Antibody replacements against a helix-turn-helix protein

The target is a helix-turn-helix domain-containing protein from Actinomycetes, possibly one domain of a longer chain. Domains of this family commonly bind DNA.

Target sequence: MSEAADRNPRVRLTSSSETGRAALATTDAAYYIGLAPATLKKWRVTGDGPPYVKIGTRIVYLVEDLHAWLLAHRIK

The binder is an antibody Fv, with a heavy chain (HC) and a light chain (LC), each numbered sequentially along the chain shown.

Starting design, HC then LC: VH: QVQLQQSGPELVRPGVSVKISCKGSGYNFDYSLMHWVKQSHAKSLEWIGVFNVFNSRPNYNQKFKGRATMTVDKSSSTAYMELARLTSEDSAIYYCARPNLEGIGEPALSYWGQGTSVTVSS VL: DIVLTQSPASLAVSLGQRATISCRASESVNDGDDDELNWFQQKPGQPPKLLISAASDLASGVPARFIGSGSGTDFSLNIHPVEEDDTAMYFCQQSLQYPYTFGGGTKLEIK

Structure prediction before any mutation:
Amino acid sequence: MSEAADRNPRVRLTSSSETGRAALATTDAAYYIGLAPATLKKWRVTGDGPPYVKIGTRIVYLVEDLHAWLLAHRIK
Amino acid sequence: QVQLQQSGPELVRPGVSVKISCKGSGYNFDYSLMHWVKQSHAKSLEWIGVFNVFNSRPNYNQKFKGRATMTVDKSSSTAYMELARLTSEDSAIYYCARPNLEGIGEPALSYWGQGTSVTVSS
Amino acid sequence: DIVLTQSPASLAVSLGQRATISCRASESVNDGDDDELNWFQQKPGQPPKLLISAASDLASGVPARFIGSGSGTDFSLNIHPVEEDDTAMYFCQQSLQYPYTFGGGTKLEIK
């Protein structure tokens, strides 16, 4: 488990139960939800935005979390 | 298991279009991205663009904008890339590729189709 | 566009020795958290195969003798010890921004 998960509630811990779940790196993730990569990067610092997973040094976003985040921010 | 199966080789004359298919299986196609990459005779690789299957939006490399058209058919889990007004410079192998959507830790382009050879000859 | 320059264009390495392939980016590929630089291997008649992501993270099923290193604009792929199965083309690729771009490739041969 990454120490980053203990410091930032938006960081999800990786486990074997998440095998087979879709993940995107920052640029693809931002594009997937219609945002600039800089926006996701800024939100990692501010604690806003969708949850992400840290694997070693790499940052990834689970597609299911991107979806849940979009739905939670739908107006109407 | 994730598979990307592309359509077969194309031999075409200059000035026509070619449409390449890429059928995705073994994953949730509707919640995915599909990238397209050209590999020319000199083995150089060029990114053509990415299609966001979730919202049906393409993003094209400027070099291919206006000639390349990426689409999907969700009912058959198939992505398409059409390249218009072909010249001999377009003779290449064309790949579909996707980010790793099946395991955390491999988010780069981990899955590639087998490639579709396009030959443009007079 | 971020230009990636690989060197050398080709190299021949004796079995068991070290092969070193360099990739230089025209601007930093670090997004503030990680370096978005990937390495691919391509054997004749096959699509590219991911070896390394994020400069140094080994892809699943790739032998530990492939070592990626570097940061910012300067990266390298080291293969040690080189085995016969390593005869291939090698490409670096940046995923910091669209358009994604690739290095020109390095041909590795076992002599």

Every structure and every outcome below is computed by a structure prediction model, not measured, and real binding may differ.

In the starting model, HC L33 packs against the target's L24, D28, Y31 and Y32, while HC F54 reaches the target's Y32, H67 and L70. HC N52 hydrogen-bonds to the backbone of the target's Y31 and Y32. HC P107 covers L24, A25, R58 and V60. The light chain brings acids to a basic patch: LC D31 and LC D33 form salt bridges with the target's R44. LC Y98 and LC Y100 hydrogen-bond to the target's D28. This design is the first parent; each candidate is compared with the parent of its moment.

Tell me what HC G103Q, HC P107L, LC A54L and LC Y100F together do to affinity for the target. They are predicted to lower it, by a wide margin, so the parent stays. HC P107 and LC A54 both pack on the target's R58, LC Y100 hydrogen-bonds to D28, and HC G103 only skims G20 and R21. The candidate has no reliable modelled placement, so its new contacts cannot be read. Phenylalanine lacks tyrosine's hydroxyl, which may cost the bond to D28, but the four effects are not separated.

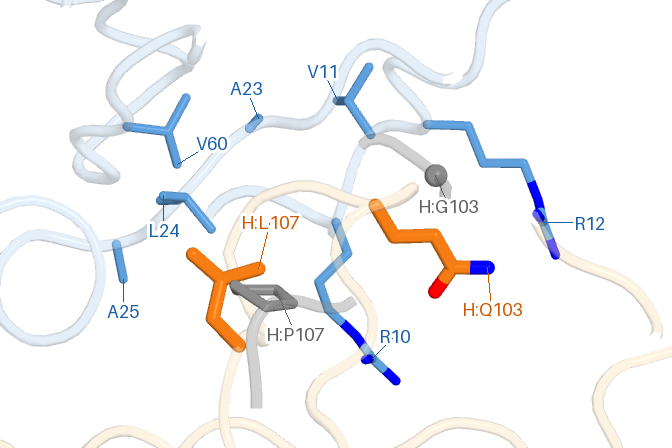
HC G103Q and HC P107L near the target's A23, L24, A25 and V60, with old side chains gray, new ones orange and target residues blue. Only one of the repeated predictions is pictured each time, with dashes for its possible hydrogen bonds; the discussion ignores those that don't recur across predictions.

Should HC L33M and LC Y100R go into the affinity-maturation round? No; together they are predicted to undermine binding severely, and the parent is kept. HC L33 sits among the target's L24, D28, Y31 and Y32, and LC Y100 hydrogen-bonds to D28. The model does not settle on a pose for the candidate. Arginine's charge is opposite to that of D28, so simple charge does not explain the loss, and neither replacement can be singled out.

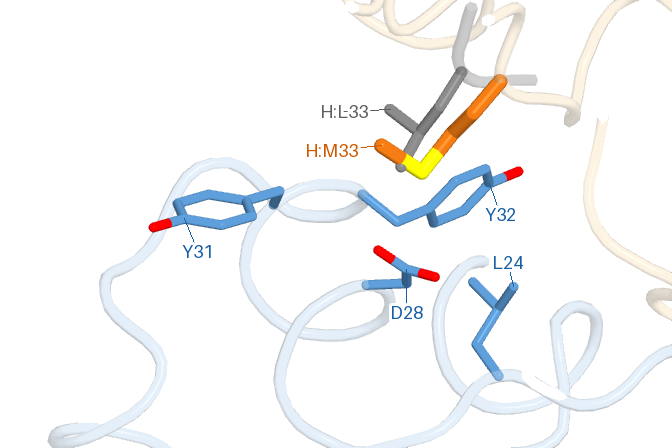
HC L33M beside the target's L24, D28, Y31 and Y32.

Would HC N55R with LC L96E be considered an affinity-maturing change? Yes, the pair is predicted to mature affinity, and both replacements pass into the new parent. HC N55 merely grazes the target's Y32; HC R55 packs on I33 and G34. LC E96 keeps the backbone hydrogen bond to T27 that LC L96 makes, and adds a salt bridge with K41. An acid facing a lysine is a likely source of gain, though the longer HC side chain may share in it.

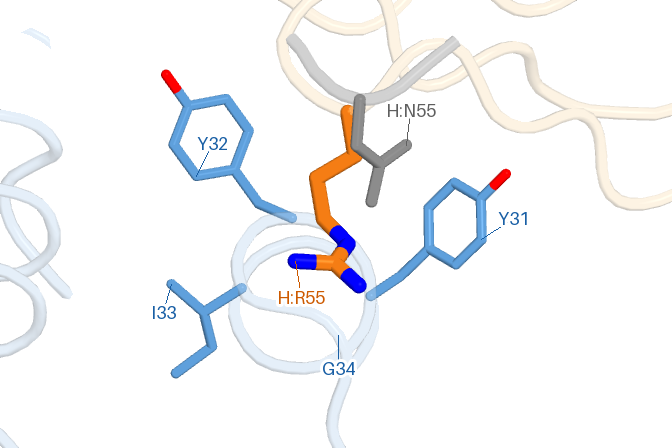
HC N55R near the target's Y31, Y32, I33 and G34, with the old binder laid onto the new pose.

Rate HC F54Q plus LC D31Y as positive, negative, or null for affinity. Strongly negative, by prediction; the parent is unchanged. HC F54 packs on the target's Y32, H67 and L70, while LC D31 contacts T26 and K41 and forms a salt bridge with R44. No trustworthy pose exists for the candidate. Plausibly, it gives up an aromatic side chain at one site and a negative charge at the other, but the pair leaves their shares unknown.

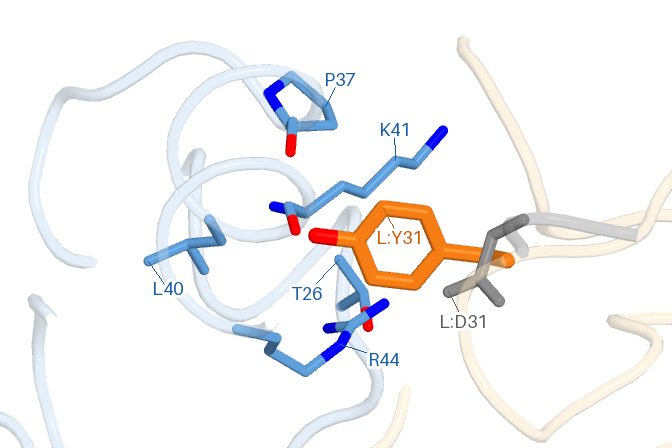
LC D31Y near the target's T26, K41 and R44, with the variant laid onto the earlier design's pose.

Is binding to the target preserved in the variant carrying HC N59W, HC P99L, HC P107V and LC D33G? Preserved and improved, according to the prediction, and all four replacements are carried forward. HC W59 still packs on the target's Y31, HC L99 moves from L24 to D28, and HC V107 packs on A23, L24 and A25. LC G33 gives up a salt bridge with R44, and HC H35 loses its hydrogen bond to D28. Added nonpolar surface from tryptophan may help offset these losses; the contacts do not apportion the credit.

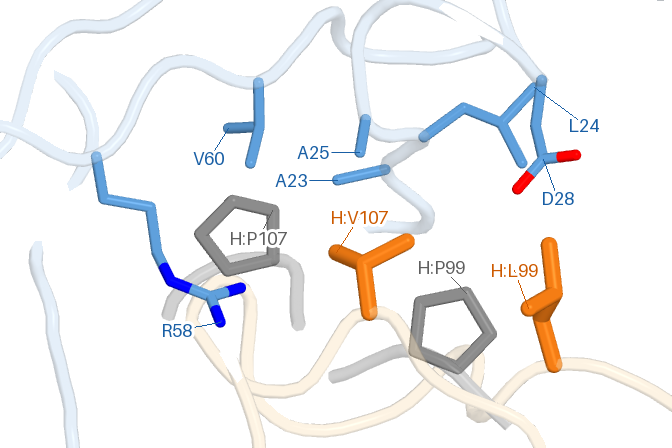
HC P99L and HC P107V near the target's A23, L24, A25, D28, R58 and V60.

Tell me what LC D34K and LC S53N do to affinity for the target. The prediction leaves it about unchanged, so the parent remains. LC D34 has a salt bridge with the target's R58 and a backbone hydrogen bond with T57. LC K34 loses both but still packs on T57 and R58, and LC N53 retains the hydrogen bond to R58 made by LC S53. Those surviving contacts may cushion the change, even with lysine near another positive charge.

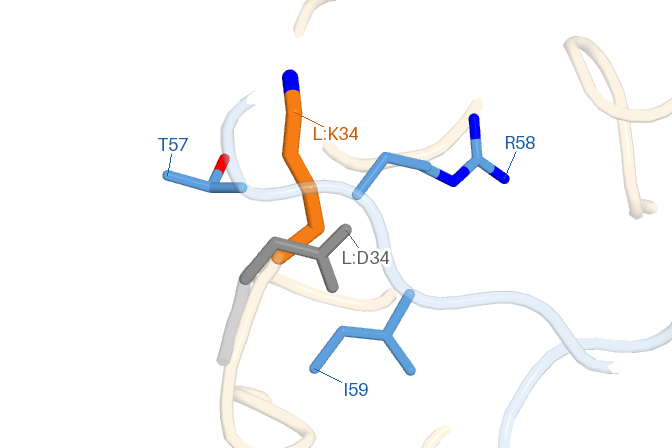
LC D34K beside the target's T57, R58 and I59.

Should HC N52L, HC V107S and LC G33D go into the affinity-maturation round? No; the trio is predicted to undermine binding badly, and the parent holds. HC N52 hydrogen-bonds to the backbone of the target's Y31 and Y32, HC V107 packs on A23, L24 and A25, and LC G33 hardly meets T57 and I59. The model offers no firm placement afterward. Polar serine is probably a poorer match than valine for the nonpolar A23, L24 and A25, though it may not be the main cause.

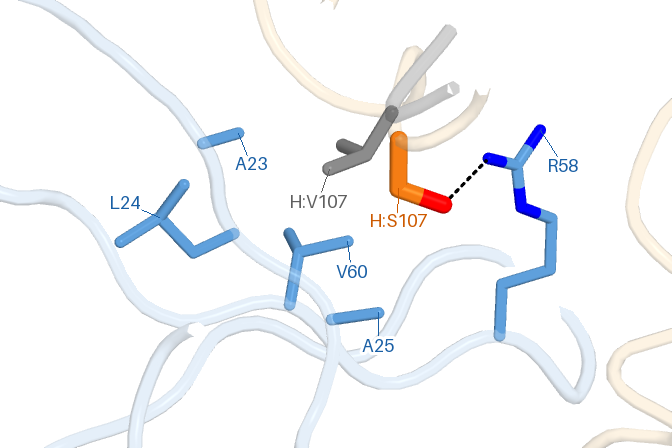
HC V107S beside the target's A23, L24, A25, R58 and V60.

Would HC L101I, LC G33L and LC D34N be considered an affinity-maturing change? No, together they are predicted to erode affinity greatly, and none is kept. Yet most contacts survive: HC I101 still packs on the target's A22, and LC L33 gains packing on R44 and I59. LC N34 hydrogen-bonds to the backbone of I59 but lacks the salt bridge with R58 that LC D34 makes. Losing that charge may contribute, but the contacts do not account for so large a drop.

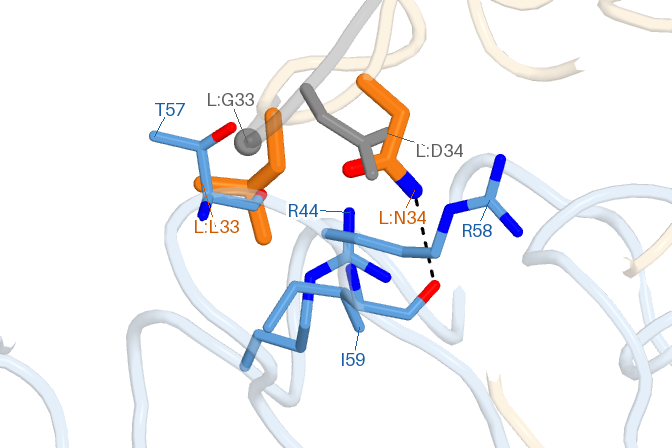
LC G33L and LC D34N near the target's R44, T57, R58 and I59.

Rate HC N52K, HC E106I and LC E96V as positive, negative, or null for affinity. Strongly negative, as modelled, so the parent stands. HC N52 hydrogen-bonds to the backbone of the target's Y31 and Y32, LC E96 pairs with K41, and HC E106 only brushes R58. The candidate's pose is too uncertain to show what replaces these. Uncharged valine cannot form the salt bridge with K41, a likely part of the loss but not an isolated one.

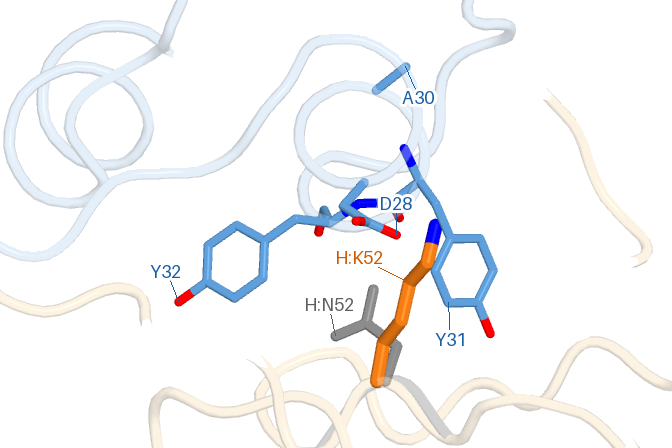
HC N52K near the target's D28, A30, Y31 and Y32, with the variant laid onto the earlier design's pose.

Is binding to the target preserved in the HC Y31R, HC W59N, LC E96L and LC Q97E variant? No, it is predicted to be much reduced, and the parent is retained. HC R31 still packs on the target's H67, and HC N59 still packs on Y31. LC L96 keeps its backbone hydrogen bond to T27 but loses the salt bridge with K41, while LC E97, like LC Q97, scarcely meets T27. The missing acid opposite K41 is a reasonable suspect, among four replacements.

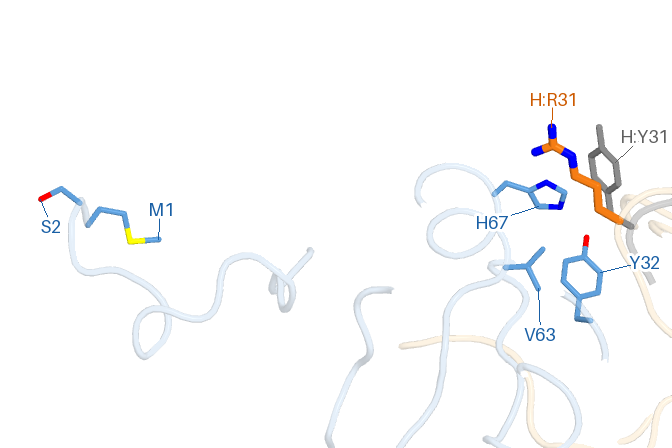
HC Y31R near the target's M1, S2, Y32, V63 and H67.

Tell me what HC N52L, HC R55N and HC W59N do to affinity for the target. They are predicted to lower it sharply; the parent keeps its place. In the parent, HC R55 packs on the target's Y32, I33 and G34, HC W59 packs on Y31, and HC N52 touches both tyrosines. No dependable pose remains for comparison. Two of the replacements exchange large side chains for small asparagines, so lost contact area is a fair guess.

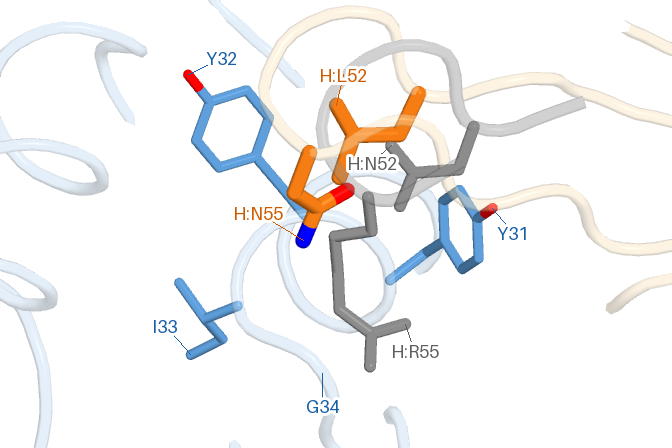
HC N52L and HC R55N near the target's Y31, Y32, I33 and G34.

Should HC Y31S and HC W59I go into the affinity-maturation round? Optional; predicted binding is about the same, and the parent is left as it was. HC S31 barely reaches the target's H67, on which HC Y31 packs. HC I59 still packs on the target's Y31 but drops the backbone hydrogen bond made by HC W59. Isoleucine is also nonpolar, which may be enough at that position.

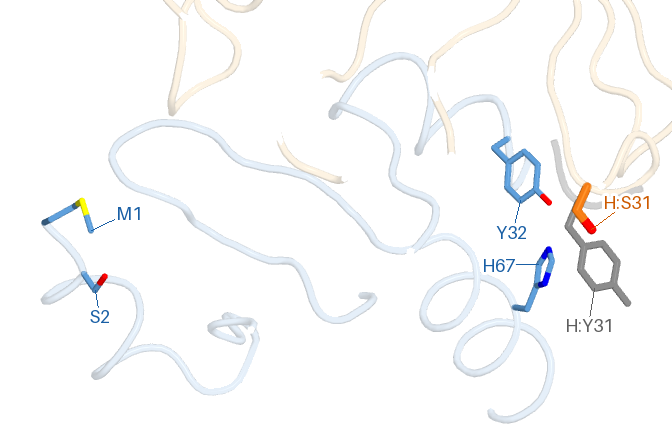
HC Y31S near the target's M1, S2, Y32 and H67.

Would HC L101M, LC G32D and LC Q97E be considered an affinity-maturing change? Yes, the set is predicted to mature affinity, and all three enter the new parent. HC M101 packs on the target's L24 as well as A22, and shares a backbone hydrogen bond with A23. LC D32 packs on I59, and neighboring LC D31 regains its salt bridge with R44. LC E97 still has little contact with T27. More nonpolar contact and another acid near a basic patch both fit the gain, without being separable.

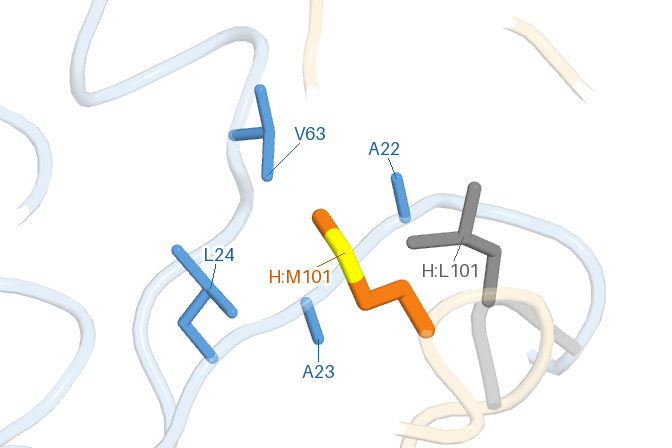
HC L101M near the target's A22, A23, L24 and V63.

Rate HC Y31E, HC G103S and HC G105I as positive, negative, or null for affinity. Null, most likely, by prediction; none is carried forward here. HC E31 packs on the target's H67 just as HC Y31 does. HC I105 keeps the backbone hydrogen bond to R58, and HC S103 makes only marginal contact, as HC G103 did. The little-changed contacts suit a flat result.

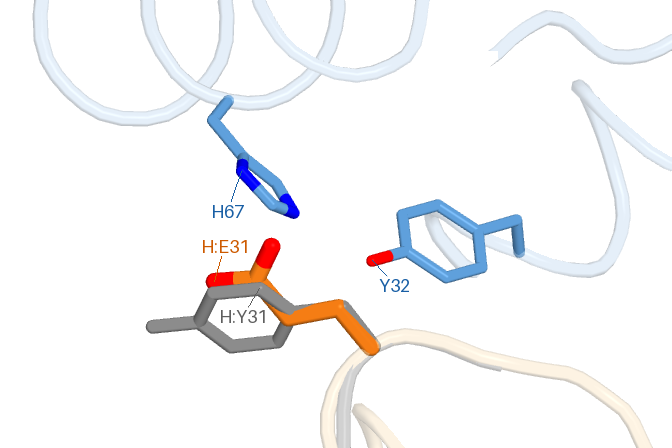
HC Y31E beside the target's Y32 and H67.

Is binding to the target preserved in the HC I104Q, LC D32E, LC D34N and LC E96D variant? Yes, it is predicted to be essentially preserved, and the parent stays. HC Q104 loses nonpolar packing on the target's A23, I55 and V60. LC E32 gains a salt bridge with R44, while LC D96 keeps the one with K41, as expected of another acid. LC N34 still packs on R58. The new charge pair may balance the lost packing.

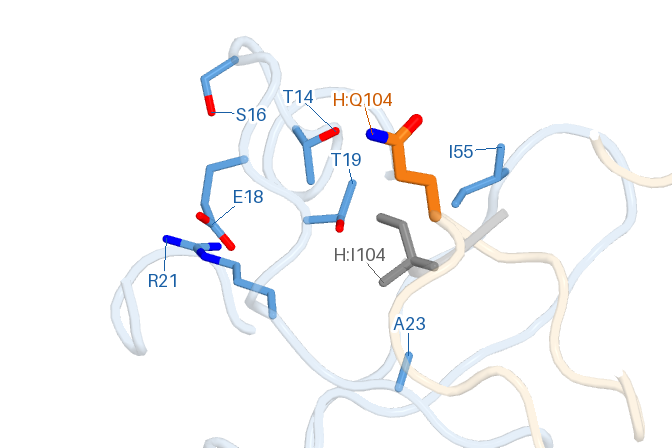
HC I104Q near the target's T14, S16, T19, R21, A23 and I55.

Tell me what HC N52S and LC D32Q do to affinity for the target. They are predicted to lower it, and the parent is kept. HC S52 packs on the target's Y31 but lacks the hydrogen bonds to the backbone of Y31 and Y32 that HC N52 makes. LC Q32 hydrogen-bonds to R44 and to the backbone of K41, but gives up LC D32's packing on I59. Serine may be too small and polar to repay what asparagine provided; the light-chain share is unclear.

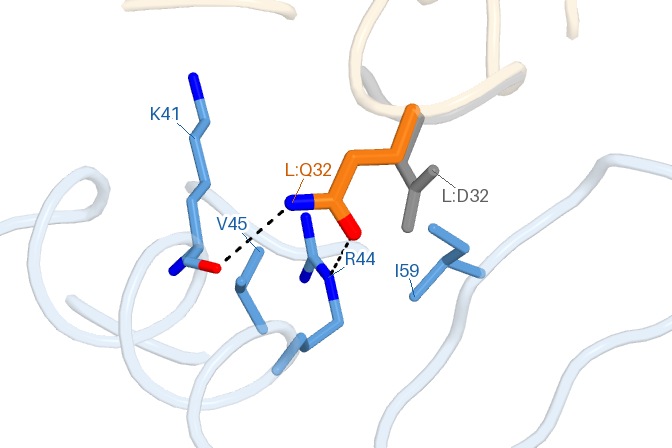
LC D32Q near the target's K41, R44, V45 and I59.

Should HC Y31E, HC N52L, HC G103S and LC E36R go into the affinity-maturation round? Yes; together they are predicted to boost binding, and all four join the parent. HC E31 keeps packing on the target's H67. HC L52 packs on Y31 without the hydrogen bonds of HC N52, and HC S103 has no lasting contact. LC R36 packs on A25, though its charge lies near that of R58. Nonpolar leucine against an aromatic residue may help, but the source of the gain is not isolated.

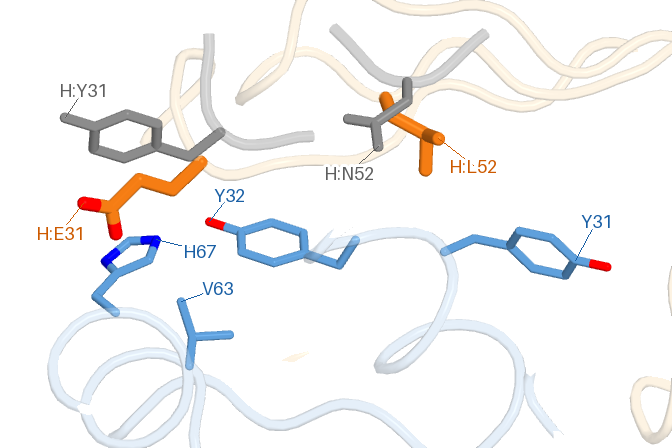
HC Y31E and HC N52L near the target's Y31, Y32, V63 and H67.

Would HC E106L and LC D31S be considered an affinity-maturing change? No, the pair is predicted to erode affinity, and neither is kept. HC L106 loses the backbone hydrogen bond to the target's R58. LC S31 still contacts K41 but cannot form the salt bridge with R44 that LC D31 makes. Removing a negative charge from this basic patch is a likely contributor, alongside the change at HC 106.

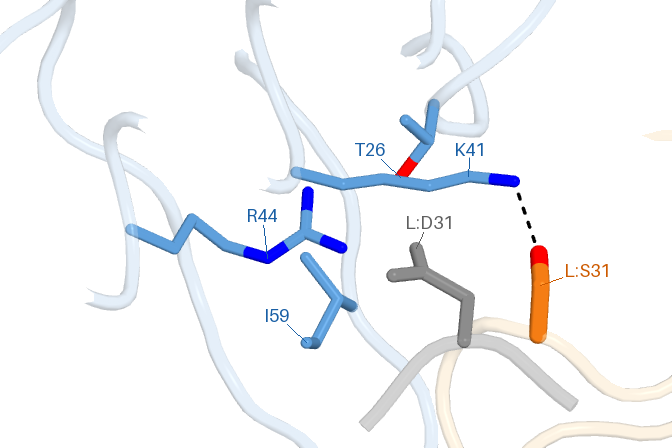
LC D31S near the target's T26, K41, R44 and I59.

The best design overall is therefore the parent that carries HC Y31E, N52L, N55R, N59W, P99L, L101M, G103S and P107V, with LC G32D, D33G, E36R, L96E and Q97E. It is predicted to bind far better than the starting design.

Final design, HC then LC: VH: QVQLQQSGPELVRPGVSVKISCKGSGYNFDESLMHWVKQSHAKSLEWIGVFLVFRSRPWYNQKFKGRATMTVDKSSSTAYMELARLTSEDSAIYYCARLNMESIGEVALSYWGQGTSVTVSS VL: DIVLTQSPASLAVSLGQRATISCRASESVNDDGDDRLNWFQQKPGQPPKLLISAASDLASGVPARFIGSGSGTDFSLNIHPVEEDDTAMYFCQQSEEYPYTFGGGTKLEIK

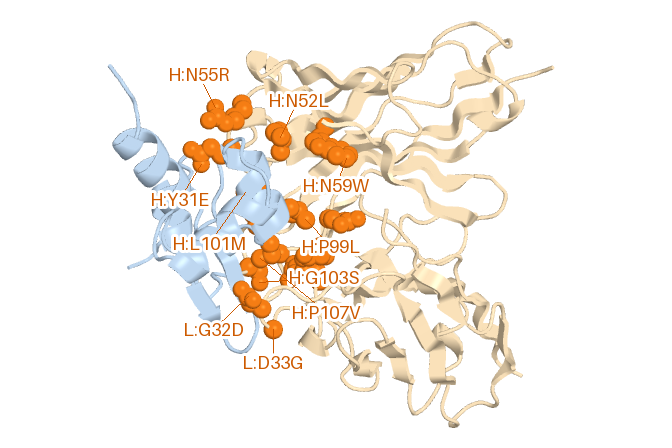
The whole final complex, with the target pale blue, the binder pale orange, and side chains that differ from the start shown as orange spheres.

What does this target want from a binder? The predictions favor acids on the light chain facing its basic patch. At LC 96, glutamate or aspartate pairs with K41, and both candidates with a nonpolar residue there fall far behind. LC D31 faces K41 and R44, and both candidates that replace it lose ground. At LC 32 an acid is favored, with glutamate tolerated in place of aspartate. LC 34 is more forgiving, since one candidate with lysine and one with asparagine hold level.

On the heavy chain, the predictions favor nonpolar or large side chains against the helix bearing Y31 and Y32: F54 kept, R55 reaching I33 and G34, and tryptophan or isoleucine at 59 rather than asparagine. Valine at 107 and methionine at 101 suit the stretch from A22 to A25. HC 52 stays uncertain, because leucine appears in both failing and improving candidates. HC 31 tolerates serine or glutamate. It is prudent to leave HC L33 and LC Y100 alone, and to avoid stripping acids from the basic patch or putting small polar residues where the heavy chain packs. Since the replacements were always made in groups, these are leanings to test one at a time, not settled rules.